A binder for the PTS lactose/cellobiose transporter subunit IIA of Lacticaseibacillus had to cover a long helical surface of mixed chemistry. Methionine, leucine, isoleucine and aromatic side chains lay among charged ones, so the problem was to shield the nonpolar groups from water while leaving the charges solvated or paired.

Target sequence: MSTVPEDNPSEVMSIIMNGGEARSAAMAAIKAAKARDFAAAATCMNNARVAVKNAQVAHNSLLSAEARGDGADFSVLLVHAENHLSNALTIIDMADQFVDTYRELTELENRLDAKK

The starting design was a minibinder of 67 residues with three helices: SKTIDELLEELEKTKDPEEIKRLLREIRRAAVNKGVRMGAKVAEENADDPEIKELVEELVKDVRKLQ

Predicted starting complex, target first:
Amino acid sequence: MSTVPEDNPSEVMSIIMNGGEARSAAMAAIKAAKARDFAAAATCMNNARVAVKNAQVAHNSLLSAEARGDGADFSVLLVHAENHLSNALTIIDMADQFVDTYRELTELENRLDAKK
Amino acid sequence: SKTIDELLEELEKTKDPEEIKRLLREIRRAAVNKGVRMGAKVAEENADDPEIKELVEELVKDVRKLQ
């Protein structure tokens, strides 16, 4: 299946939208882990990873267009979009750490209660 | 220093009530320190994000309840 982009503004907007979706899903994963719902946390983390993958696909489309000479004008919007992707990657890593910490805390709480 | 897993293993073998009490305190302290260190790392890596800062503060609060 071909994923040739139609124009650079469309791919930039896809990066921004998917970056925001990734952040939203990552935050939802942390909230689910805080509530000790680790099945929901895992679902939210998977959703976050899908959104980042979609953003990365759009980003790769921009790089391919640049390599063909179809790419173009550097813009403040492009810089903004790439910052969104970078931030989304960072927050997914952070959210994984939060989920792991709540899971470990929950496991320890259960083991200590069993010793009572 | 001993890991949390090592301390839990000692707890399984110990019958002395005072040693049990000491091990429980040590395990709780180690777990809190681990969670606080993770929170500090995330806060440093995301210093200018107030939403992440708030999440770190809540995590540390939740971890400290173990004490």
């Amino acid at each position: 299946m071909s994923t040739v982009p139609e124009d650079n503004p469309s791919e930039v907007m896809s990066i921004i939208m998917n970056g925001g979706e990734a952040r939203s899903a990552a935050m939802a994963a942390i909230k689910a882990a805080k509530a000790r719902d680790f099945a929901a946390a895992a679902t939210c983390m998977n959703n976050a990873r899908v959104a980042v993958k979609n953003a990365q696909v759009a980003h790769n489309s921009l790089l391919s267009a640049e390599a063909r000479g179809d790419g173009a004008d550097f813009s403040v919007l492009l810089v903004h979009a790439e910052n969104h992707l970078s931030n989304a990657l960072t927050i997914i890593d952070m959210a994984d750490q939060f989920v792991d910490t709540y899971r470990e805390l929950t496991e320890l709480e259960n083991r200590l209660d069993a010793k009572k | 220093s001993k890991t949390i897993d090592e301390l839990l293993e000692e707890l399984e073998k110990t019958k002395d009530p005072e040693e049990i009490k000491r091990l429980l305190r040590e395990i709780r302290r180690a777990a809190v320190n681990k969670g606080v260190r993770m929170g500090a790392k995330v806060a440093e890596e995301n210093a200018d994000d107030p939403e992440i800062k708030e999440l770190v503060e809540e995590l540390v609060k939740d971890v400290r309840k173990l004490q």

Each mutant was made from the running best and compared with it. All structures were modeled, and the effects on binding were computed estimates, untested by experiment.

## Mutant 1: position 55

The first mutation was L to Q at position 55, in the binder's third helix, where leucine lay against target I30 and F98. The mutant was a far poorer predicted binder. No reliable bound arrangement emerged. An amide is probably costly to bury between these side chains, which offer it no conventional hydrogen bonds.

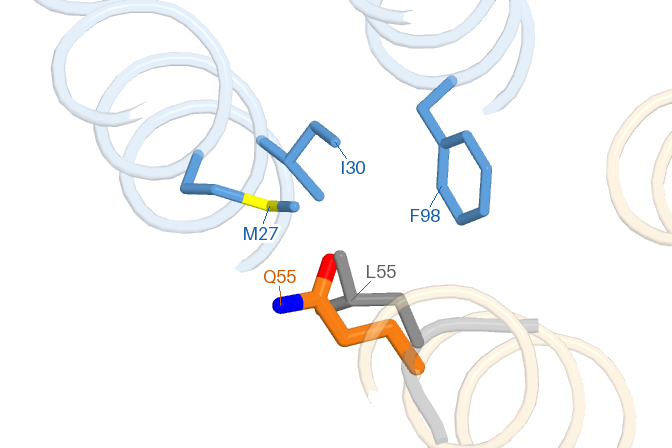
L to Q at position 55, laid onto the earlier pose, with the old side chain in gray, the new one in orange and target M27, I30 and F98 in blue. Dashes in these pictures mark polar contacts in a single prediction; the text counts only contacts that most of the models share.

## Mutant 2: position 59

One helical turn further on, L to F at position 59 replaced a leucine nestled against target F98, T101 and Y102. This gave a much poorer predicted binder. The ring reached the same residues, but the binder shifted: its L55 and V56 left target F98, and its L66 left target L105. The larger, rigid side chain apparently fitted only at its neighbors' expense.

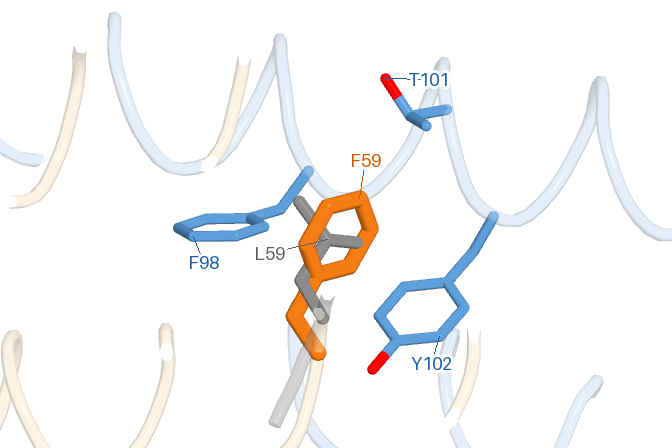
L to F at position 59, with target F98, T101 and Y102.

## Mutant 3: positions 45, 46 and 55

This mutant combined E to D at position 45, N to D at position 46 and L to I at position 55. The glutamate had grazed target Q97, the loop asparagine had no lasting contact, and the leucine met target I30 and F98. The result was a far poorer predicted binder. Its placement was uncertain, and this comparison could not separate the new aspartates from the altered nonpolar shape.

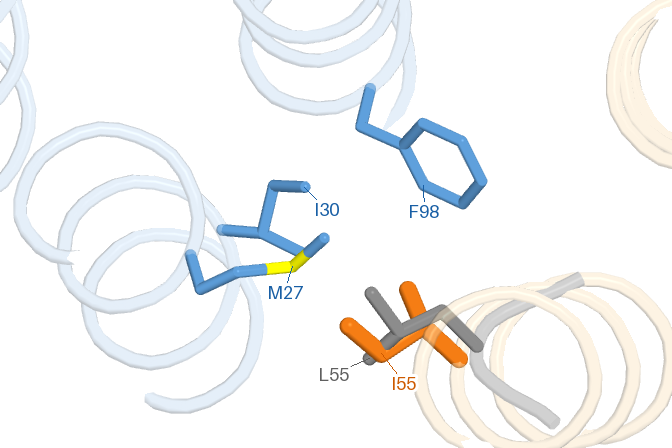
L to I at position 55, with target M27, I30 and F98.

## Mutant 4: positions 38, 49 and 66

Next came M to R at position 38, D to Y at position 49 and L to D at position 66. The methionine, in the second helix, rested on target Q97, F98 and T101; the aspartate formed a salt bridge with target R23; and the leucine covered target L105. Together they made a much poorer predicted binder. No dependable complex was obtained. Putting charges at two packing positions and removing an ion pair could each have contributed.

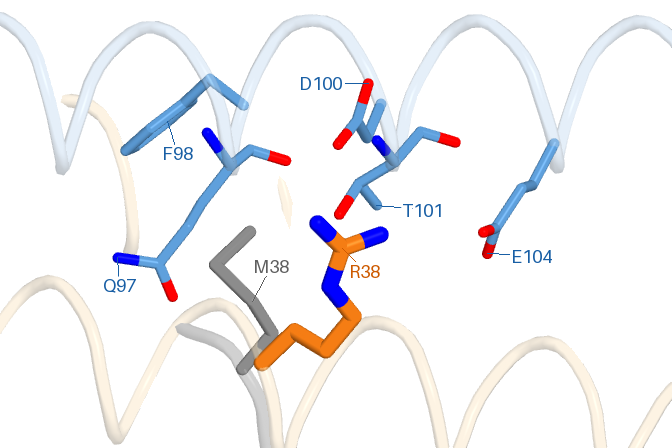
M to R at position 38, laid onto the earlier pose, with target Q97, F98, D100, T101 and E104.

## Mutant 5: position 49

D to N at position 49 neutralized the loop residue paired with target R23 while keeping nearly the same shape. The mutant was a far poorer predicted binder. Asparagine held no persistent contact with the target, which suggested that the negative charge itself secured this end of the interface.

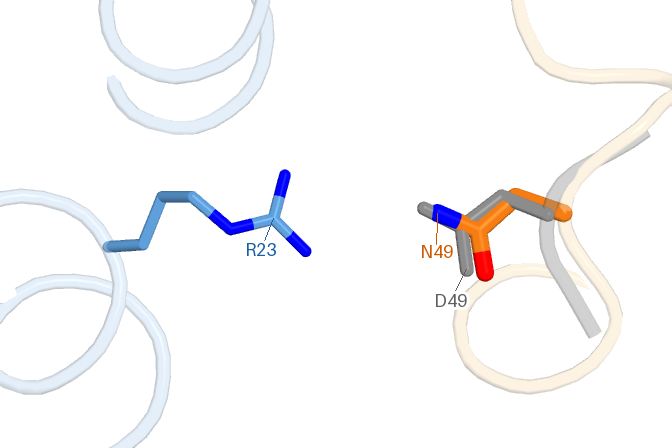
D to N at position 49, with target R23.

## Mutant 6: position 28

In the second helix, R to Y at position 28 replaced an arginine that leaned on target L112. A much poorer predicted binder resulted. It could not be placed with confidence. A flexible arginine can lay its methylene groups on a leucine while keeping its charge in water, and a stiff ring may have been unable to follow that path.

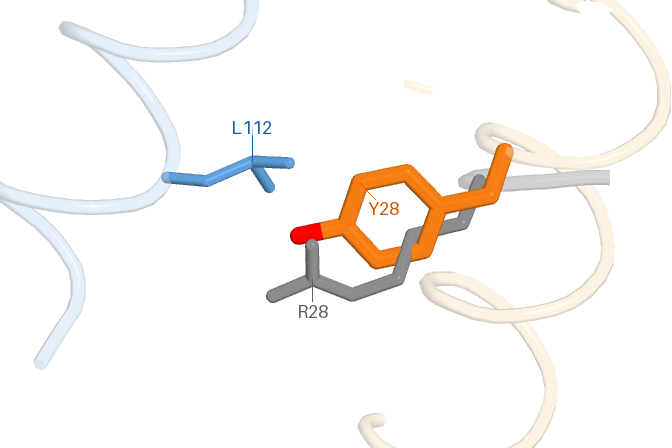
R to Y at position 28, with target L112.

## Mutant 7: positions 38 and 55

M to E at position 38 was paired with L to A at position 55. Both original residues touched target F98, the methionine also meeting target Q97 and T101, and the leucine target I30. This too was a far poorer predicted binder. Its binding geometry was unresolved. A carboxylate beside F98 was a plausible liability, although its effect could not be separated from the shortening of residue 55.

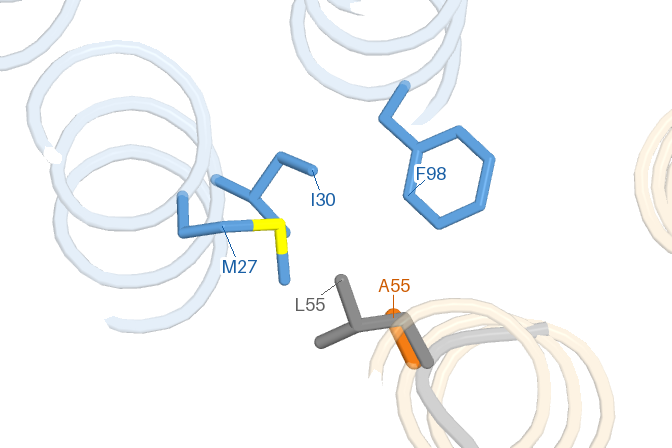
L to A at position 55, with target M27, I30 and F98.

## Mutant 8: positions 56 and 58

The third helix received V to L at position 56 and E to N at position 58. Valine had contacted target F98, while glutamate only brushed target K34 and Y102. The pair produced a much poorer predicted binder. No trustworthy pose was found. Leucine's different branching might have disturbed packing, or asparagine, a weak helix former, might have loosened the helix.

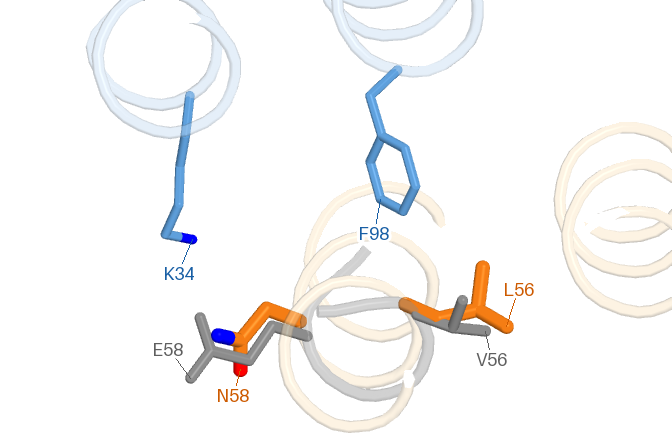
V to L at position 56 and E to N at position 58, with target K34 and F98.

## Mutant 9: position 55

L to I at position 55 was now made alone, exchanging the leucine against target I30 and F98 for its isomer. The mutant was a far poorer predicted binder. It lacked a well-defined pose, and this mutation could by itself have accounted for mutant 3. With size and hydrophobicity essentially unchanged, the likely difficulty was isoleucine's branch close to the helical backbone.

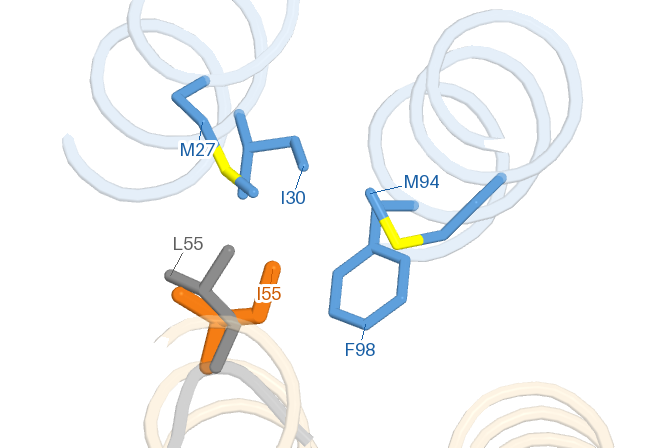
L to I at position 55, with target M27, I30, M94 and F98.

## Mutant 10: position 46

N to T at position 46 altered the loop between the second and third helices, where asparagine had no regular partner on the target. The mutant was a better predicted binder and became the running best. Threonine made only a glancing contact with target T90. Its less polar side chain may have suited this edge of the site, but so light a touch did not fully explain the gain.

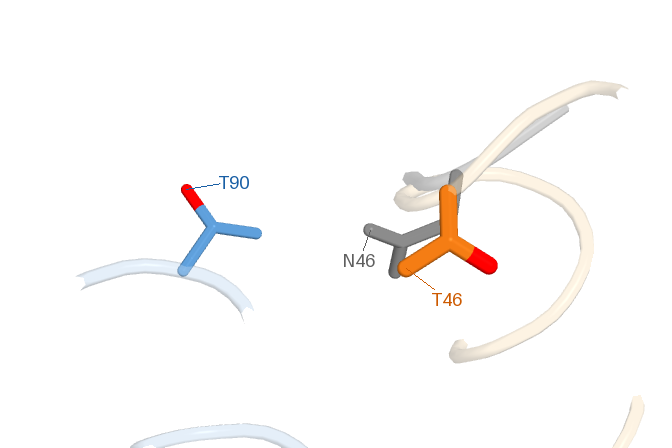
N to T at position 46, with target T90.

## Mutant 11: position 59

With T46 now in the binder, L to R at position 59 replaced the leucine against target F98, T101 and Y102. The change yielded a much poorer predicted binder. No convincing complex was modeled. Arginine probably brought too much length and charge into a snug, largely nonpolar space near target K34.

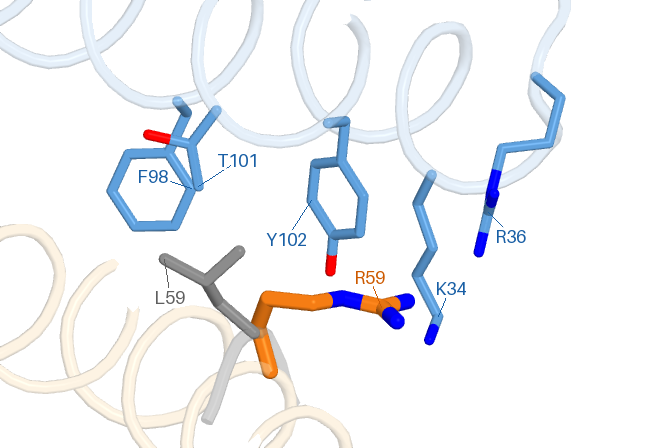
L to R at position 59, laid onto the earlier pose, with target K34, R36, F98, T101 and Y102.

## Mutant 12: position 52

I to V at position 52 removed one carbon from a third-helix residue that contacted target M27, I91 and M94. The mutant was a comparable predicted binder, and isoleucine was retained. Valine only skimmed the same residues, so close packing here appeared to have some room for variation.

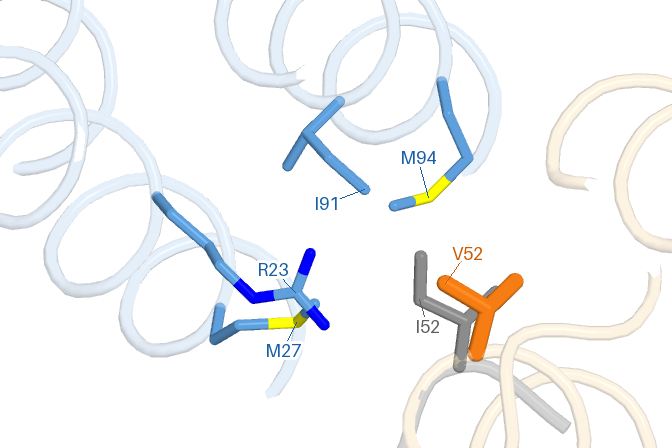
I to V at position 52, with target R23, M27, I91 and M94.

## Mutant 13: positions 12 and 55

This mutant carried E to W at position 12, in the first helix, and L to Y at position 55. In the running best, the glutamate formed salt bridges with target R111 and K115, and the leucine touched target M27, I30 and F98. It proved a far poorer predicted binder. Its position on the target was unsettled. Lost charge pairing, crowding by tyrosine, or both could have been responsible.

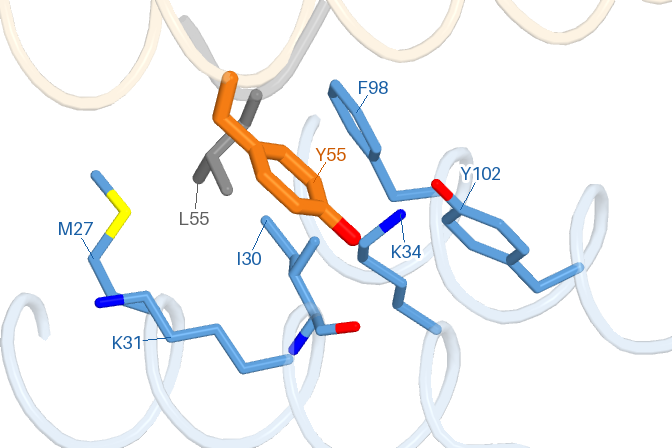
L to Y at position 55, laid onto the earlier pose, with target M27, I30, K31, K34, F98 and Y102.

## Mutant 14: position 56

V to I at position 56 lengthened a side chain in contact with target F98. As a predicted binder the mutant was about equal to the running best, which kept its valine. Isoleucine still met F98, probably because it preserved valine's branching and found room for the extra carbon.

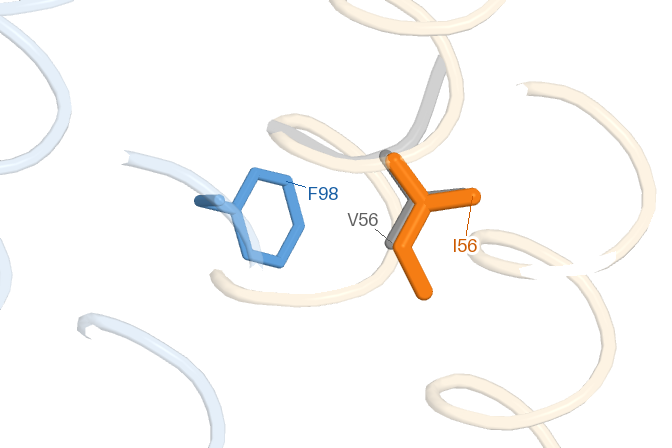
V to I at position 56, with target F98.

## Mutant 15: positions 51 and 58

E to M at position 51 accompanied E to L at position 58. The first glutamate paired with target R23 and lay on target M27; the second lightly touched target K34 and Y102. The mutant was a poorer predicted binder. Methionine kept the M27 contact without the salt bridge, and leucine remained peripheral. Elsewhere, binder E12 lost target R111, binder M38 lost target F98, and binder R28 approached the like charge of target K116. The added hydrocarbon apparently did not repay the weakened charge complementarity.

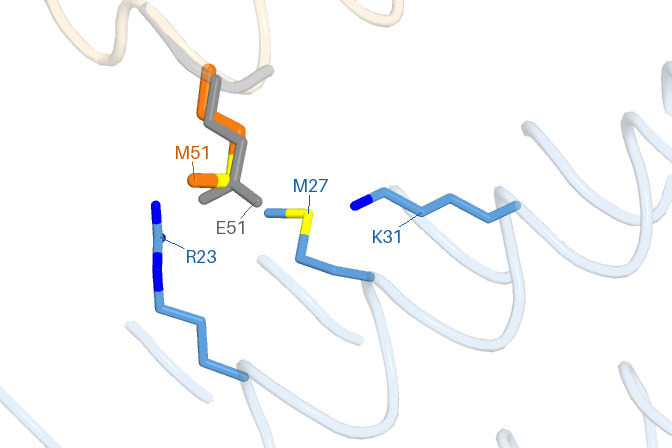
E to M at position 51, with target R23, M27 and K31.

## Mutant 16: positions 8 and 12

The first helix received L to K at position 8 and E to W at position 12. Leucine had rested on target L108 and R111, and glutamate had paired with target R111 and K115. The outcome was a much poorer predicted binder. Lysine formed a salt bridge with target E107 and tryptophan lay on R111, while binder L11 lost target K115 and binder M38 lost target T101. The new contacts seemed an inadequate exchange for the original packing and ion pairs.

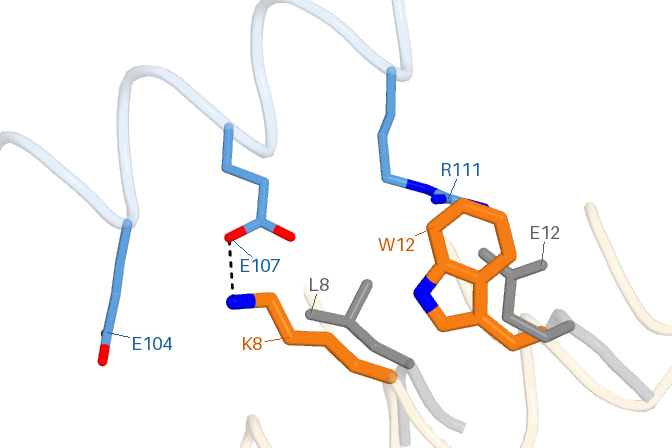
L to K at position 8 and E to W at position 12, with the old binder laid onto the new pose beside target E104, E107 and R111.

## Mutant 17: positions 24 and 38

The second helix received L to K at position 24 and M to F at position 38. The leucine scarcely reached target L112, and the methionine covered target Q97, F98 and T101. This was a better predicted binder, and both mutations entered the running best. Lysine lay along target L112 and K115 and hydrogen-bonded to their backbone. Phenylalanine kept methionine's partners, and binder L66 gained contact with target E109. Either the lysine's anchoring of the target helix end or the ring's broader surface could have helped.

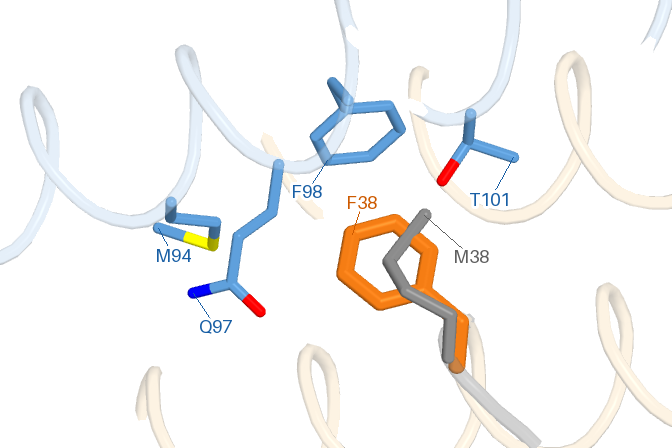
M to F at position 38, with target M94, Q97, F98 and T101.

## Mutant 18: positions 11 and 59

L to W at position 11 was combined with L to N at position 59. Binder L11 touched target K115 and made a backbone hydrogen bond to it, while binder L59 met target F98, T101 and Y102. A poorer predicted binder resulted. Tryptophan kept its predecessor's contacts and added target R111 and L112, but binder K24 lost target K115 and binder R28 lost target L112. Asparagine no longer reached T101. The indole may have displaced useful neighbors, and the amide probably suited its aromatic surroundings less well than leucine.

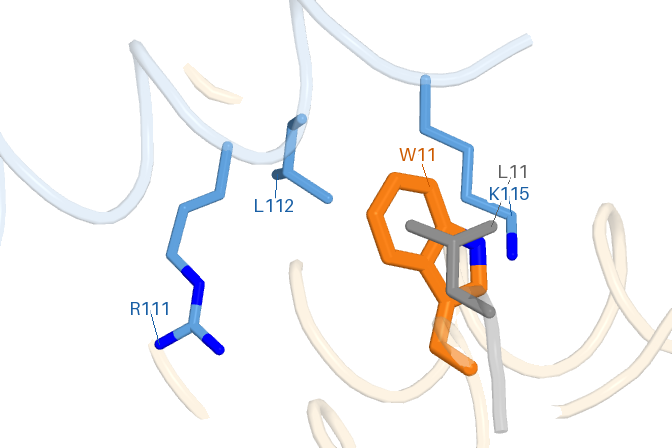
L to W at position 11, with target R111, L112 and K115.

## Mutant 19: positions 5, 46 and 55

This mutant combined D to E at position 5, T to F at position 46 and L to A at position 55. The first-helix aspartate had no stable contact. In the running best, the threonine rested on target M94 and the leucine on target I30 and F98. The mutant was a better predicted binder, and all three mutations were kept.

The longer glutamate formed a salt bridge with target R111, and phenylalanine spread across target T90, I91 and M94. Alanine still touched target F98 but not I30, and binder V42 lost its F98 contact. The gains at positions 5 and 46 may have outweighed the reduced packing. Alanine was thus acceptable in this setting, though not shown to be beneficial itself.

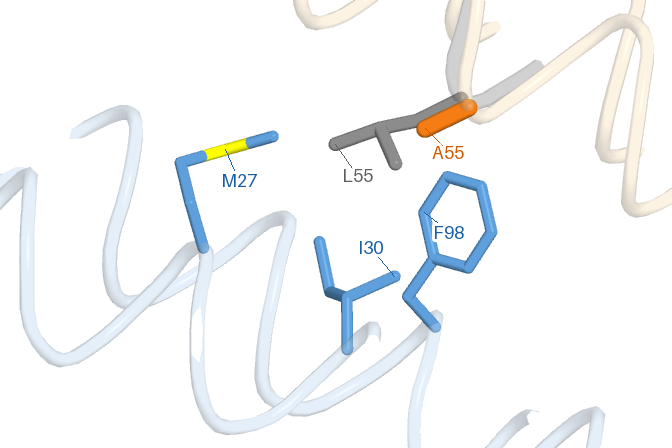
L to A at position 55, with target M27, I30 and F98.

## The design and its site

Mutant 19 was the best design overall, a far better predicted binder than the start, with a confidently modeled interface. It differed from the start at E5, K24, F38, F46 and A55.

Final sequence: SKTIEELLEELEKTKDPEEIKRLKREIRRAAVNKGVRFGAKVAEEFADDPEIKEAVEELVKDVRKLQ

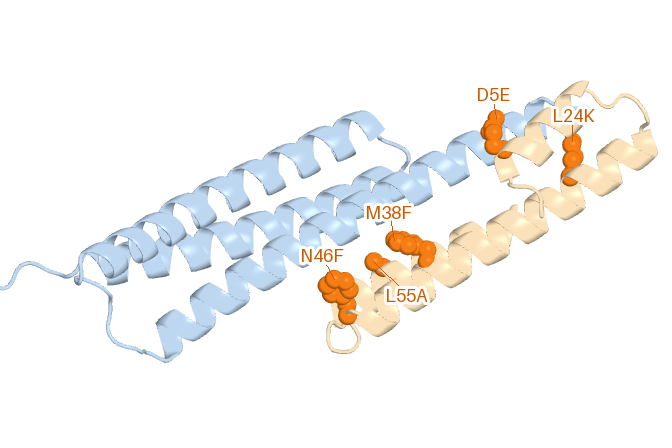
The final complex, with the target in pale blue, the binder in pale orange and the side chains that differ from the start as orange spheres.

The predictions favored a nonpolar center around target F98, supplied by binder F38, A55, V56 and L59, and extended toward target I91 and M94 by binder F46. Shape mattered as well as hydrophobicity. Position 59 did best with leucine, and positions 52 and 56 accepted either valine or isoleucine. Position 55 took leucine, or alanine in the final combination, but not glutamine or isoleucine. Mutants with a charge at position 38 or 59, or a ring at 28, 55 or 59, all fared badly.

Around this center, the predictions favored keeping acidic side chains opposite the target's basic ones: binder D49 and E51 at target R23, and binder E5 and E12 at target R111, with D49 the clearest case. Binder D62 paired with target K34 throughout from start to final design, though it was never varied. Near the target's C terminus, the favored arrangement had binder L8 on target L108, flexible binder K24 and R28 along target L112, and no tryptophan at position 11 or 12. The surest things to avoid were removing the charge at position 49 and placing polar or ill-fitting side chains against target F98.